How does a binder grip a surface where greasy aromatic rings lie among charged arginines? It must cover the rings without stranding a charge away from water or a partner. That is the problem posed by a largely helical site on a DUF2384 domain-containing protein from an Actinomycetes bacterium, and our binder is a nanobody.

Target: MTYEDNLNGRIESERIDRLAEWLEATIGPRLTAMATATTAIEVGRIAHGKEDPPDELERRLRNLYAVVRLLTQRDRTDTPNEWLMAPNPELQNRTPVEALREGESPAPVWFAASPTF

Starting nanobody: EVQLVESGGGLVQPGGSLRLSCAASGFTDSSYLDAWFRQAPGKEREGVSGILSGNGKTYYADSVKGRFTISSDNAKNTVYLQMNSLRPEDTAVYYCARIPADFTYDYDIDALAYWGKGTLVTVSS

A model of the two together, with the target as the first chain:
Amino acid sequence: MTYEDNLNGRIESERIDRLAEWLEATIGPRLTAMATATTAIEVGRIAHGKEDPPDELERRLRNLYAVVRLLTQRDRTDTPNEWLMAPNPELQNRTPVEALREGESPAPVWFAASPTF
Amino acid sequence: EVQLVESGGGLVQPGGSLRLSCAASGFTDSSYLDAWFRQAPGKEREGVSGILSGNGKTYYADSVKGRFTISSDNAKNTVYLQMNSLRPEDTAVYYCARIPADFTYDYDIDALAYWGKGTLVTVSS
Repeated sequence: MTYEDNLNGRIESERIDRLAEWLEATIGPRLTAMATATTAIEVGRIAHGKEDPPDELERRLRNLYAVVRLLTQRDRTDTPNEWLMAPNPELQNRTPVEALREGESPAPVWFAASPTF
Repeated sequence: EVQLVESGGGLVQPGGSLRLSCAASGFTDSSYLDAWFRQAPGKEREGVSGILSGNGKTYYADSVKGRFTISSDNAKNTVYLQMNSLRPEDTAVYYCARIPADFTYDYDIDALAYWGKGTLVTVSS
């Protein structure tokens, strides 16, 4: 897969219900809801295929998914949950959850999730 | 064809300065984060600094704050990293990367960043 292929939409995305299910299993429904500015009940309904998210919530879920995928691919001594809830100097001492909840670009959070010394 | 080309690496004494450049070409994205990463021998690649194209907001790893400054020249489609007060532990290959500012379901999540080929920085007496 290349950057150009990704930009042209040639790569099939994960279905939103499977993505939400994976997030619940990986970081839990409560943290998923906090990071996406919704409720754990809403996340659960989406994960079980009982409703489709509004466009903005889908965007937020996909942003969180990218960050958590990166966290699970790294060699780490902490869990994704611990990292997501800890104040992060690269994010002006906000937590990654706070940064993602604000709804701005996820790219700085993804950047901060990369390994540091 | 998209391309990121780093330049400005070299050998410098501790306490010295270098300025890295990253020239981007062929990209069609209107909104992105340009970033510098580095990889020292035997270590994982790590984030150093980033700048958002839309609002110019900057980000720094704790280890480089106050010493490194990222900036961009949009007219030249070039991003810079001014590195001051260099230390031996800053020795690494420095990579430029471009990350989309928003992740849509159309992106391959495992290939979000485009990477340059790197430029070597050596800080040694």

Every structure and outcome here is computed by a model, not measured. Numbering runs sequentially along each chain, without an antibody scheme. Substitutions are always in the binder, within its binding loops CDR1, CDR2 and CDR3. Each candidate is built on the baseline, the best design so far, and its substitutions are kept only if it is predicted to do better.

## Candidate 1

G50 in CDR2 grazes target F111, and Y105 in CDR3 grazes target S13. Do G50D and Y105R leave binding unchanged?

Prediction: No, binding falls sharply, and no reliable pose emerges. A carboxylate beside F111 may be costly to bury, though the arginine could also be responsible.

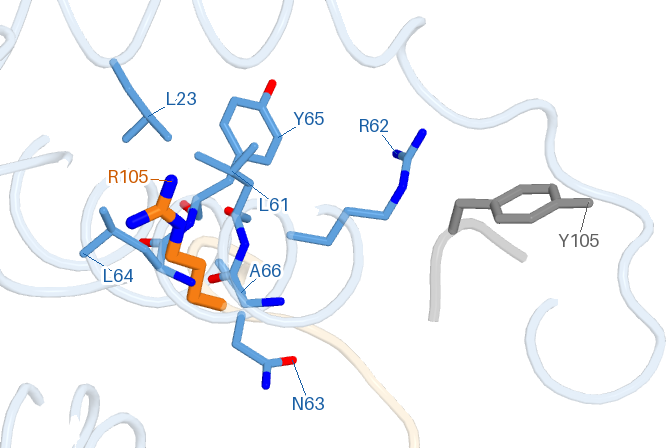
Y105R overlaid on the earlier pose near target R62, N63 and Y65, with the old side chain gray, the new one orange and target residues blue. In every panel, a dashed line is a polar contact in that particular model; only those that persist from model to model count as bonds in the text.

## Candidate 2

In CDR3, F103 nestles among target A66, P106, A107 and W110, while D108 touches target M1 and I11 and hydrogen-bonds through its backbone to target N6. Should F103W with D108N bind worse than the baseline?

Prediction: Yes, far worse, with no dependable placement. The larger indole plausibly overfills the phenyl ring's space, but the substitutions are not separated.

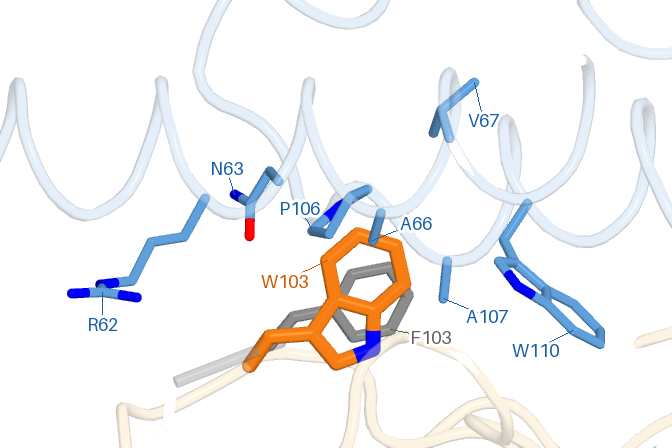
F103W among target A66, P106, A107 and W110.

## Candidate 3

Further along CDR3, I109 rests on target A66 and R69, and L112 on target W110. Do I109Y and L112I improve complementarity?

Prediction: Yes, binding improves, and this becomes the baseline. Y109 lies against target Y65 and A66, and I112 reaches target A66 as well as W110. Binder L33 gains target F111, while CDR1 lets go of target Y3. Aromatic pairing with Y65 and a better-fitting branch at 112 could each contribute.

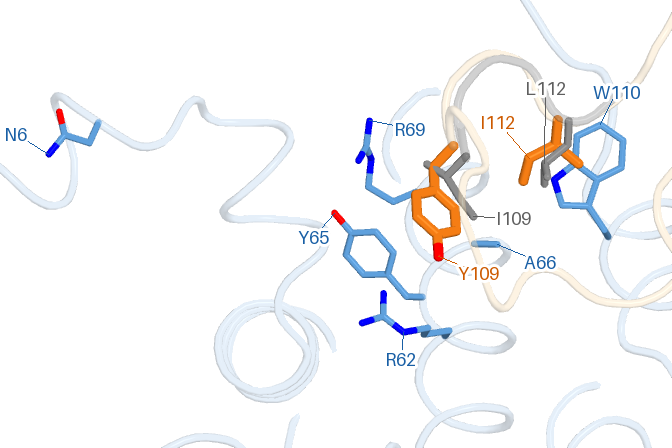
I109Y and L112I beside target Y65, A66, R69 and W110.

## Candidate 4

In CDR3, D102 touches target R59, F103 sits among target N63, A66, P106 and W110, and Y109 covers target Y65 and A66. True or false: D102S, F103T and Y109D together outperform the baseline?

Prediction: False, they badly underperform, leaving the pose uncertain. Trading two rings for small polar groups probably strips away much of the loop's nonpolar packing.

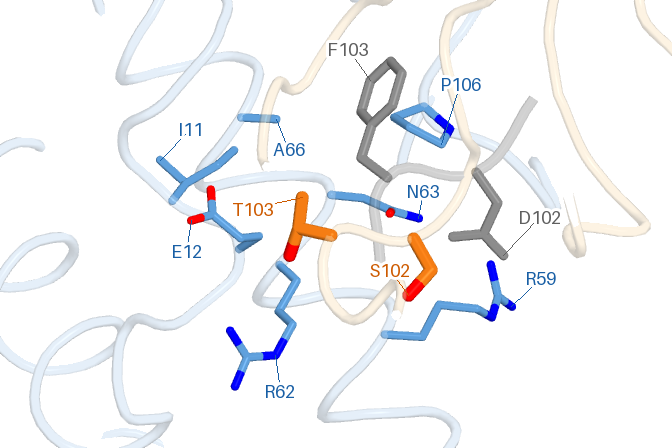
F103T and D102S near target R59, N63 and P106.

## Candidate 5

CDR3's I99 lies against target A107 and W110, P100 brushes A107, and D108 now meets target R10. With I99R, P100Y and D108Q, is the complex more or less stable?

Prediction: Much less stable, with no convincing pose. Arginine may bring charge into a nonpolar patch, and losing proline may loosen the loop.

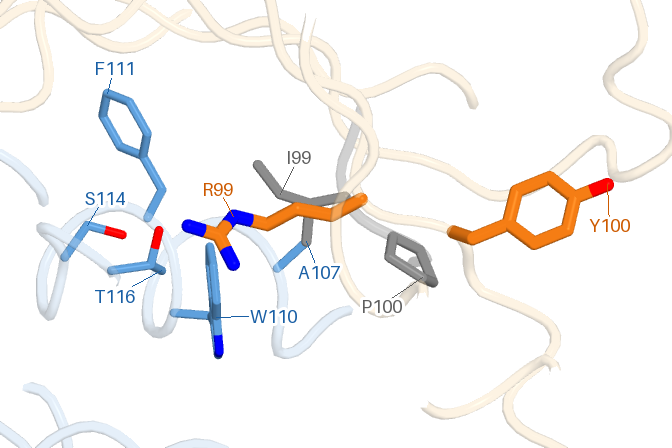
I99R and P100Y overlaid on the earlier pose near target A107, W110 and F111.

## Candidate 6

N55 in CDR2 has no lasting partner, whereas I99 contacts target A107 and W110. Do N55A and I99M leave binding unchanged?

Prediction: No, binding drops steeply, and the binder cannot be reliably placed. Methionine is still hydrophobic, so shape may matter at 99, although N55A is not ruled out.

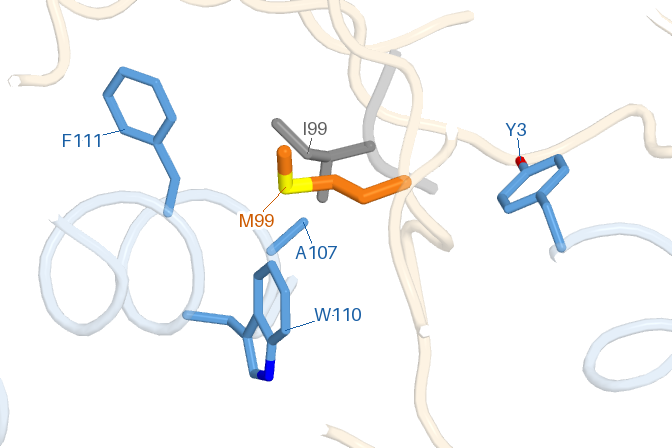
I99M beside target A107, W110 and F111.

## Candidate 7

Y59 in CDR2 covers target P108 and F111, and A113 in CDR3 touches target W110. Should we expect Y59K with A113P to bind worse than the baseline?

Prediction: Yes, much worse, without a trustworthy pose. Lysine lacks a flat face to lay against those rings, and proline may distort the end of CDR3.

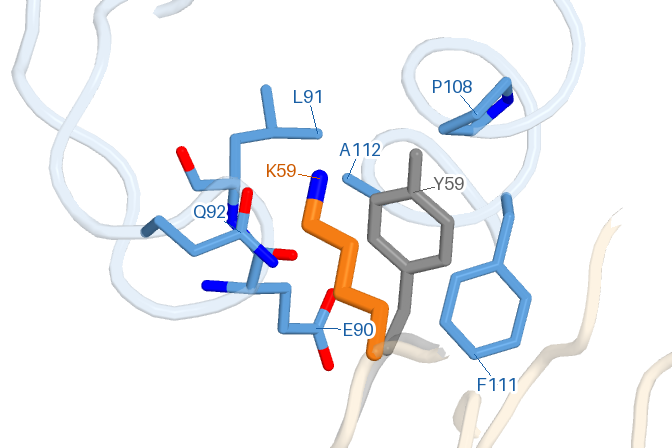
Y59K overlaid on the earlier pose near target P108 and F111.

## Candidate 8

The backbone of A101 in CDR3 hydrogen-bonds to target S105, and Y109 leans on target Y65 and A66. Do A101S and Y109F improve the fit?

Prediction: No, binding worsens greatly. Yet S101 keeps the hydrogen bond and F109 keeps the same neighbours. One hydroxyl is added and another removed, and the contacts do not explain the loss.

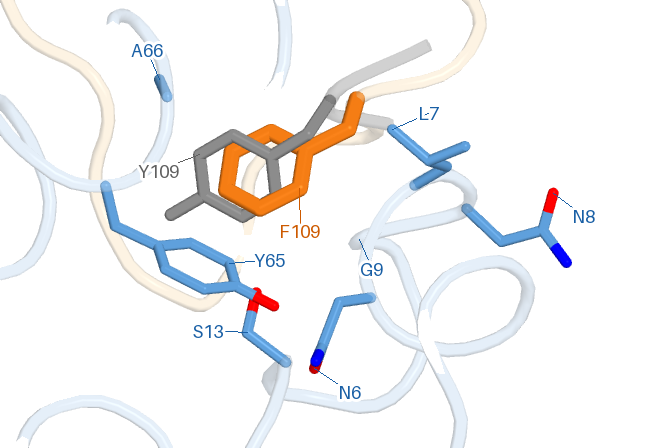
Y109F near target N6, Y65 and A66.

## Candidate 9

L52 in CDR2 touches target P108, and D102 lies against target R59. True or false: L52R with D102R beats the baseline?

Prediction: False, it falls far short and has no settled pose. Arginine at 102 may repel R59, while arginine at 52 may spoil a nonpolar contact.

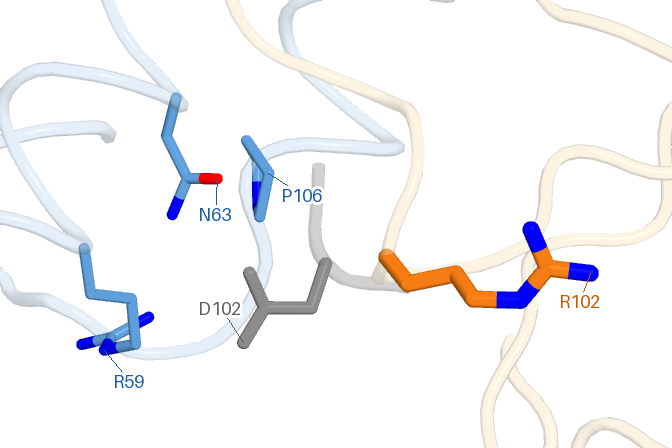
D102R overlaid on the earlier pose near target R59, N63 and P106.

## Candidate 10

Y59 rests on target P108 and F111, while P100 only skims target A107. Would Y59L and P100F make the complex more or less stable?

Prediction: Far less stable, with the arrangement unresolved. Leucine may cover the patch less well than a ring, or phenylalanine may disrupt a turn that proline supports.

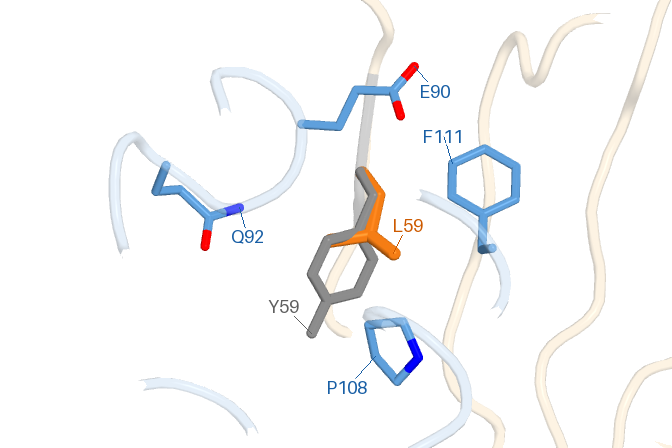
Y59L overlaid on the earlier pose near target Q92, P108 and F111.

## Candidate 11

G50 sits at the edge of target F111, Y59 covers target P108 and F111, and F103 occupies the hollow beside target W110. Is binding unchanged by G50F, Y59F and F103I?

Prediction: No, it drops a long way, and no credible pose remains. All the new residues are hydrophobic, so crowding at 50, the missing hydroxyl at 59 or poorer filling at 103 may be responsible.

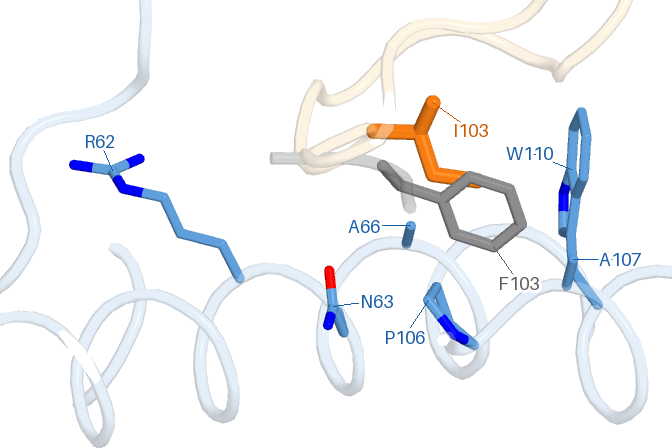
F103I among target N63, A66, P106 and W110.

## Candidate 12

I99 touches target A107 and W110, and I112 touches target A66 and W110. Should I99M with the reversion I112L bind worse than the baseline?

Prediction: Yes, far worse, with no reliable docking. The starting design accommodates leucine at 112, and I99M also appears in candidate 6, so suspicion falls on the longer, more flexible methionine.

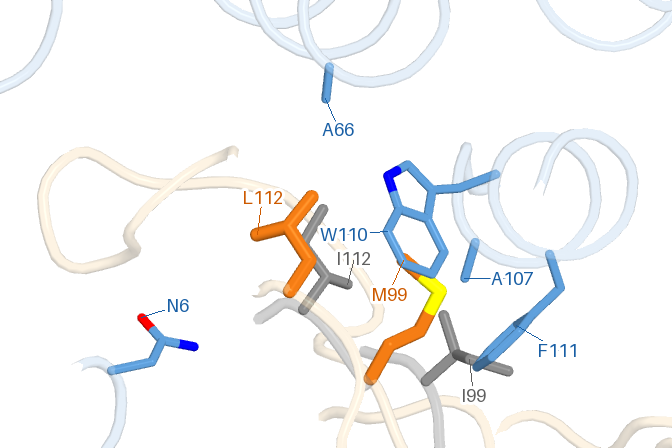
I99M and I112L near target A66, A107 and W110.

## Candidate 13

F103 contacts target N63, A66, P106 and W110. D110, also in CDR3, forms a salt bridge with target R69 and a hydrogen bond with target Q73. Do F103N and D110S improve complementarity?

Prediction: No, binding worsens severely, and the pose is undetermined. The likely costs are lost aromatic packing and a lost charge pair, in unknown proportions.

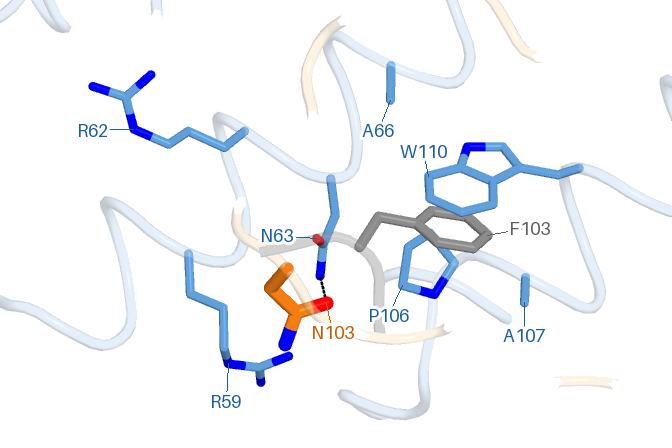
F103N among target N63, A66, P106 and W110.

## Candidate 14

L52 and Y59 both meet target P108, and Y59 also meets target F111. True or false: L52V with Y59S outperforms the baseline?

Prediction: False, it does far worse and finds no clear pose. Shortening both side chains probably leaves CDR2 unable to cover this patch.

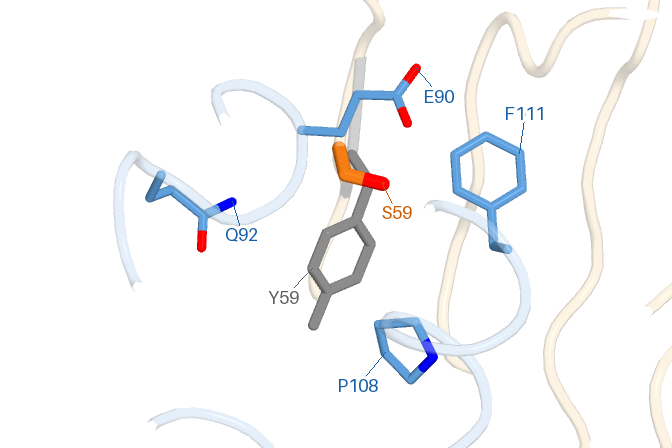
Y59S near target Q92, P108 and F111.

## Candidate 15

L33 in CDR1 touches target A107, P108 and F111, and I99 touches target A107 and W110. With L33F and I99V, is the complex more or less stable?

Prediction: More stable, giving a new baseline. F33 keeps leucine's partners, while V99 retains only W110. Binder F37 gains target W110, N55 hydrogen-bonds to target E104, L52 moves from target P108 to S105, and I112 leaves target A66. Perhaps the smaller valine makes room for the ring while preserving a branched shape.

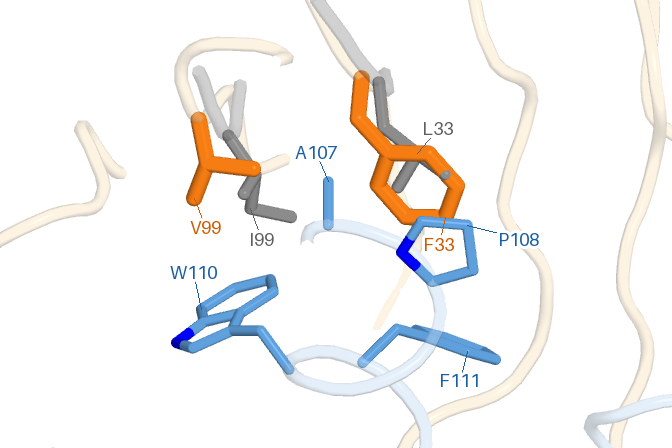
L33F and I99V against target A107, P108, W110 and F111.

## Candidate 16

F103 fits among target A66, P106, A107 and W110, its backbone hydrogen-bonded to target N63. D106 in CDR3 has no consistent partner. Do F103G and D106M leave binding unchanged?

Prediction: No, binding goes down. G103 only skims target N63 and P106, and M106 grazes target R62. The binder shifts, losing contacts with target E104, P89 and R59 while its framework picks up target P115 and F117. Removing the ring probably unseats CDR3.

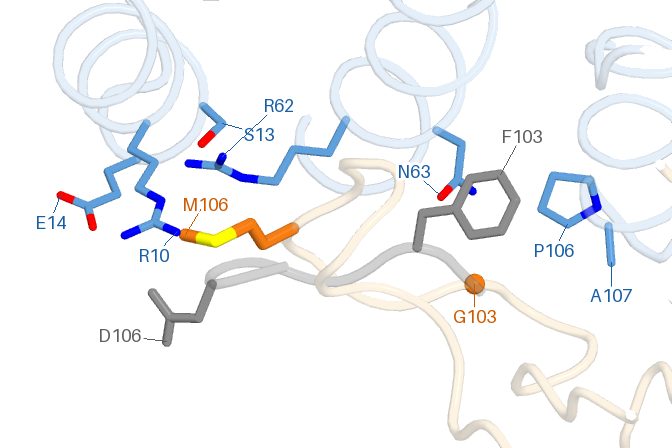
F103G and D106M near target R62, N63 and P106.

## Candidate 17

In this baseline, S30 in CDR1 and D106 and D108 in CDR3 all lack steady contact with the target. Should S30D, D106S and D108N make binding worse?

Prediction: No, binding should be better, and all three enter the baseline. D30 and S106 still lack partners, and N108 just brushes target R10, so direct contacts do not explain the gain. Less repulsion within the acidic CDR3 is one possibility.

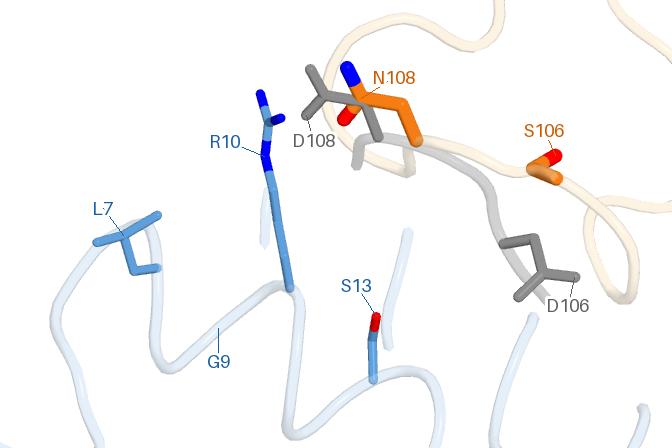
D108N and D106S near target L7, R10 and S13.

## Candidate 18

F33 covers target A107, P108 and F111, sharing the last two with Y59. D102 now forms a salt bridge with target R59 and a hydrogen bond with target N63. Do F33I, Y59S and D102L improve the fit?

Prediction: No, binding becomes much worse, and the pose changes. I33 meets target W110 and F111, S59 meets target F111 and F117, and L102 grazes target L7. Losing both rings and the charge probably removes support for the earlier orientation.

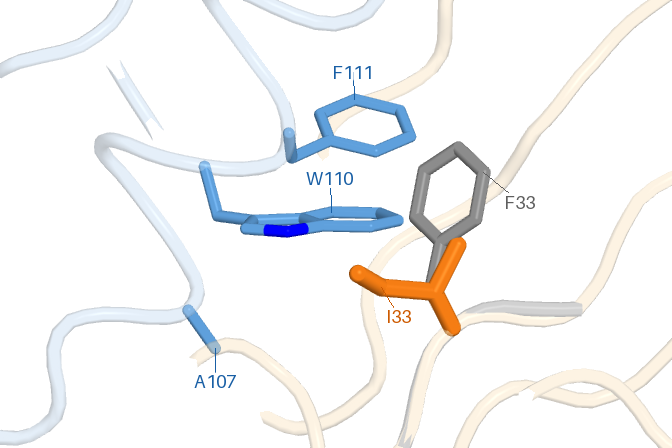
F33I near target A107, W110 and F111, with the old binder overlaid on the new pose.

## What this target wants

The best design is candidate 17, predicted to bind far better than the start and modelled with a confident interface. It carries S30D, L33F, I99V, D106S, D108N, I109Y and L112I.

Final nanobody: EVQLVESGGGLVQPGGSLRLSCAASGFTDDSYFDAWFRQAPGKEREGVSGILSGNGKTYYADSVKGRFTISSDNAKNTVYLQMNSLRPEDTAVYYCARVPADFTYSYNYDAIAYWGKGTLVTVSS

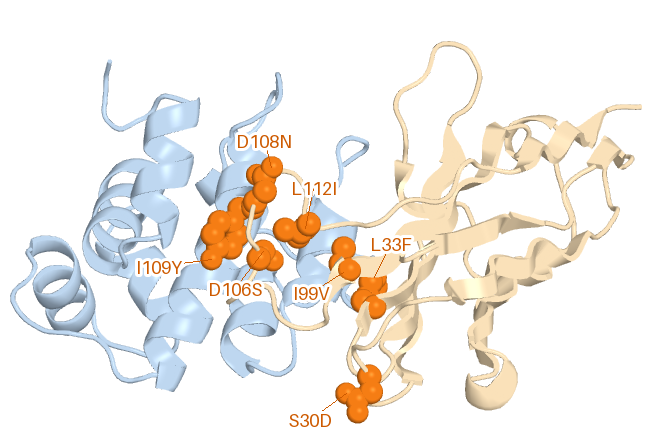
The final complex, with the target pale blue, the binder pale orange and side chains that differ from the start as orange spheres.

The predictions favor aromatic cover for the nonpolar patches: binder F33 and Y59 over target P108 and F111, F103 between target A66, P106 and W110, and Y109 against target Y65. Around target W110, they favor compact aliphatic side chains, V99, I112 and A113, supported by framework F37 and W115.

At the rim, they favor acids with definite partners: binder D102 with target R59, D110 with target R10 and R69, and E44 with target R74. Neutral polar residues at binder 106 and 108 do well in company with D30.

They disfavor candidates that put charge into the nonpolar patch, lengthen residue 99, or replace P100, Y59 or F103. Because the substitutions always come in groups, each preference for a single position remains an inference.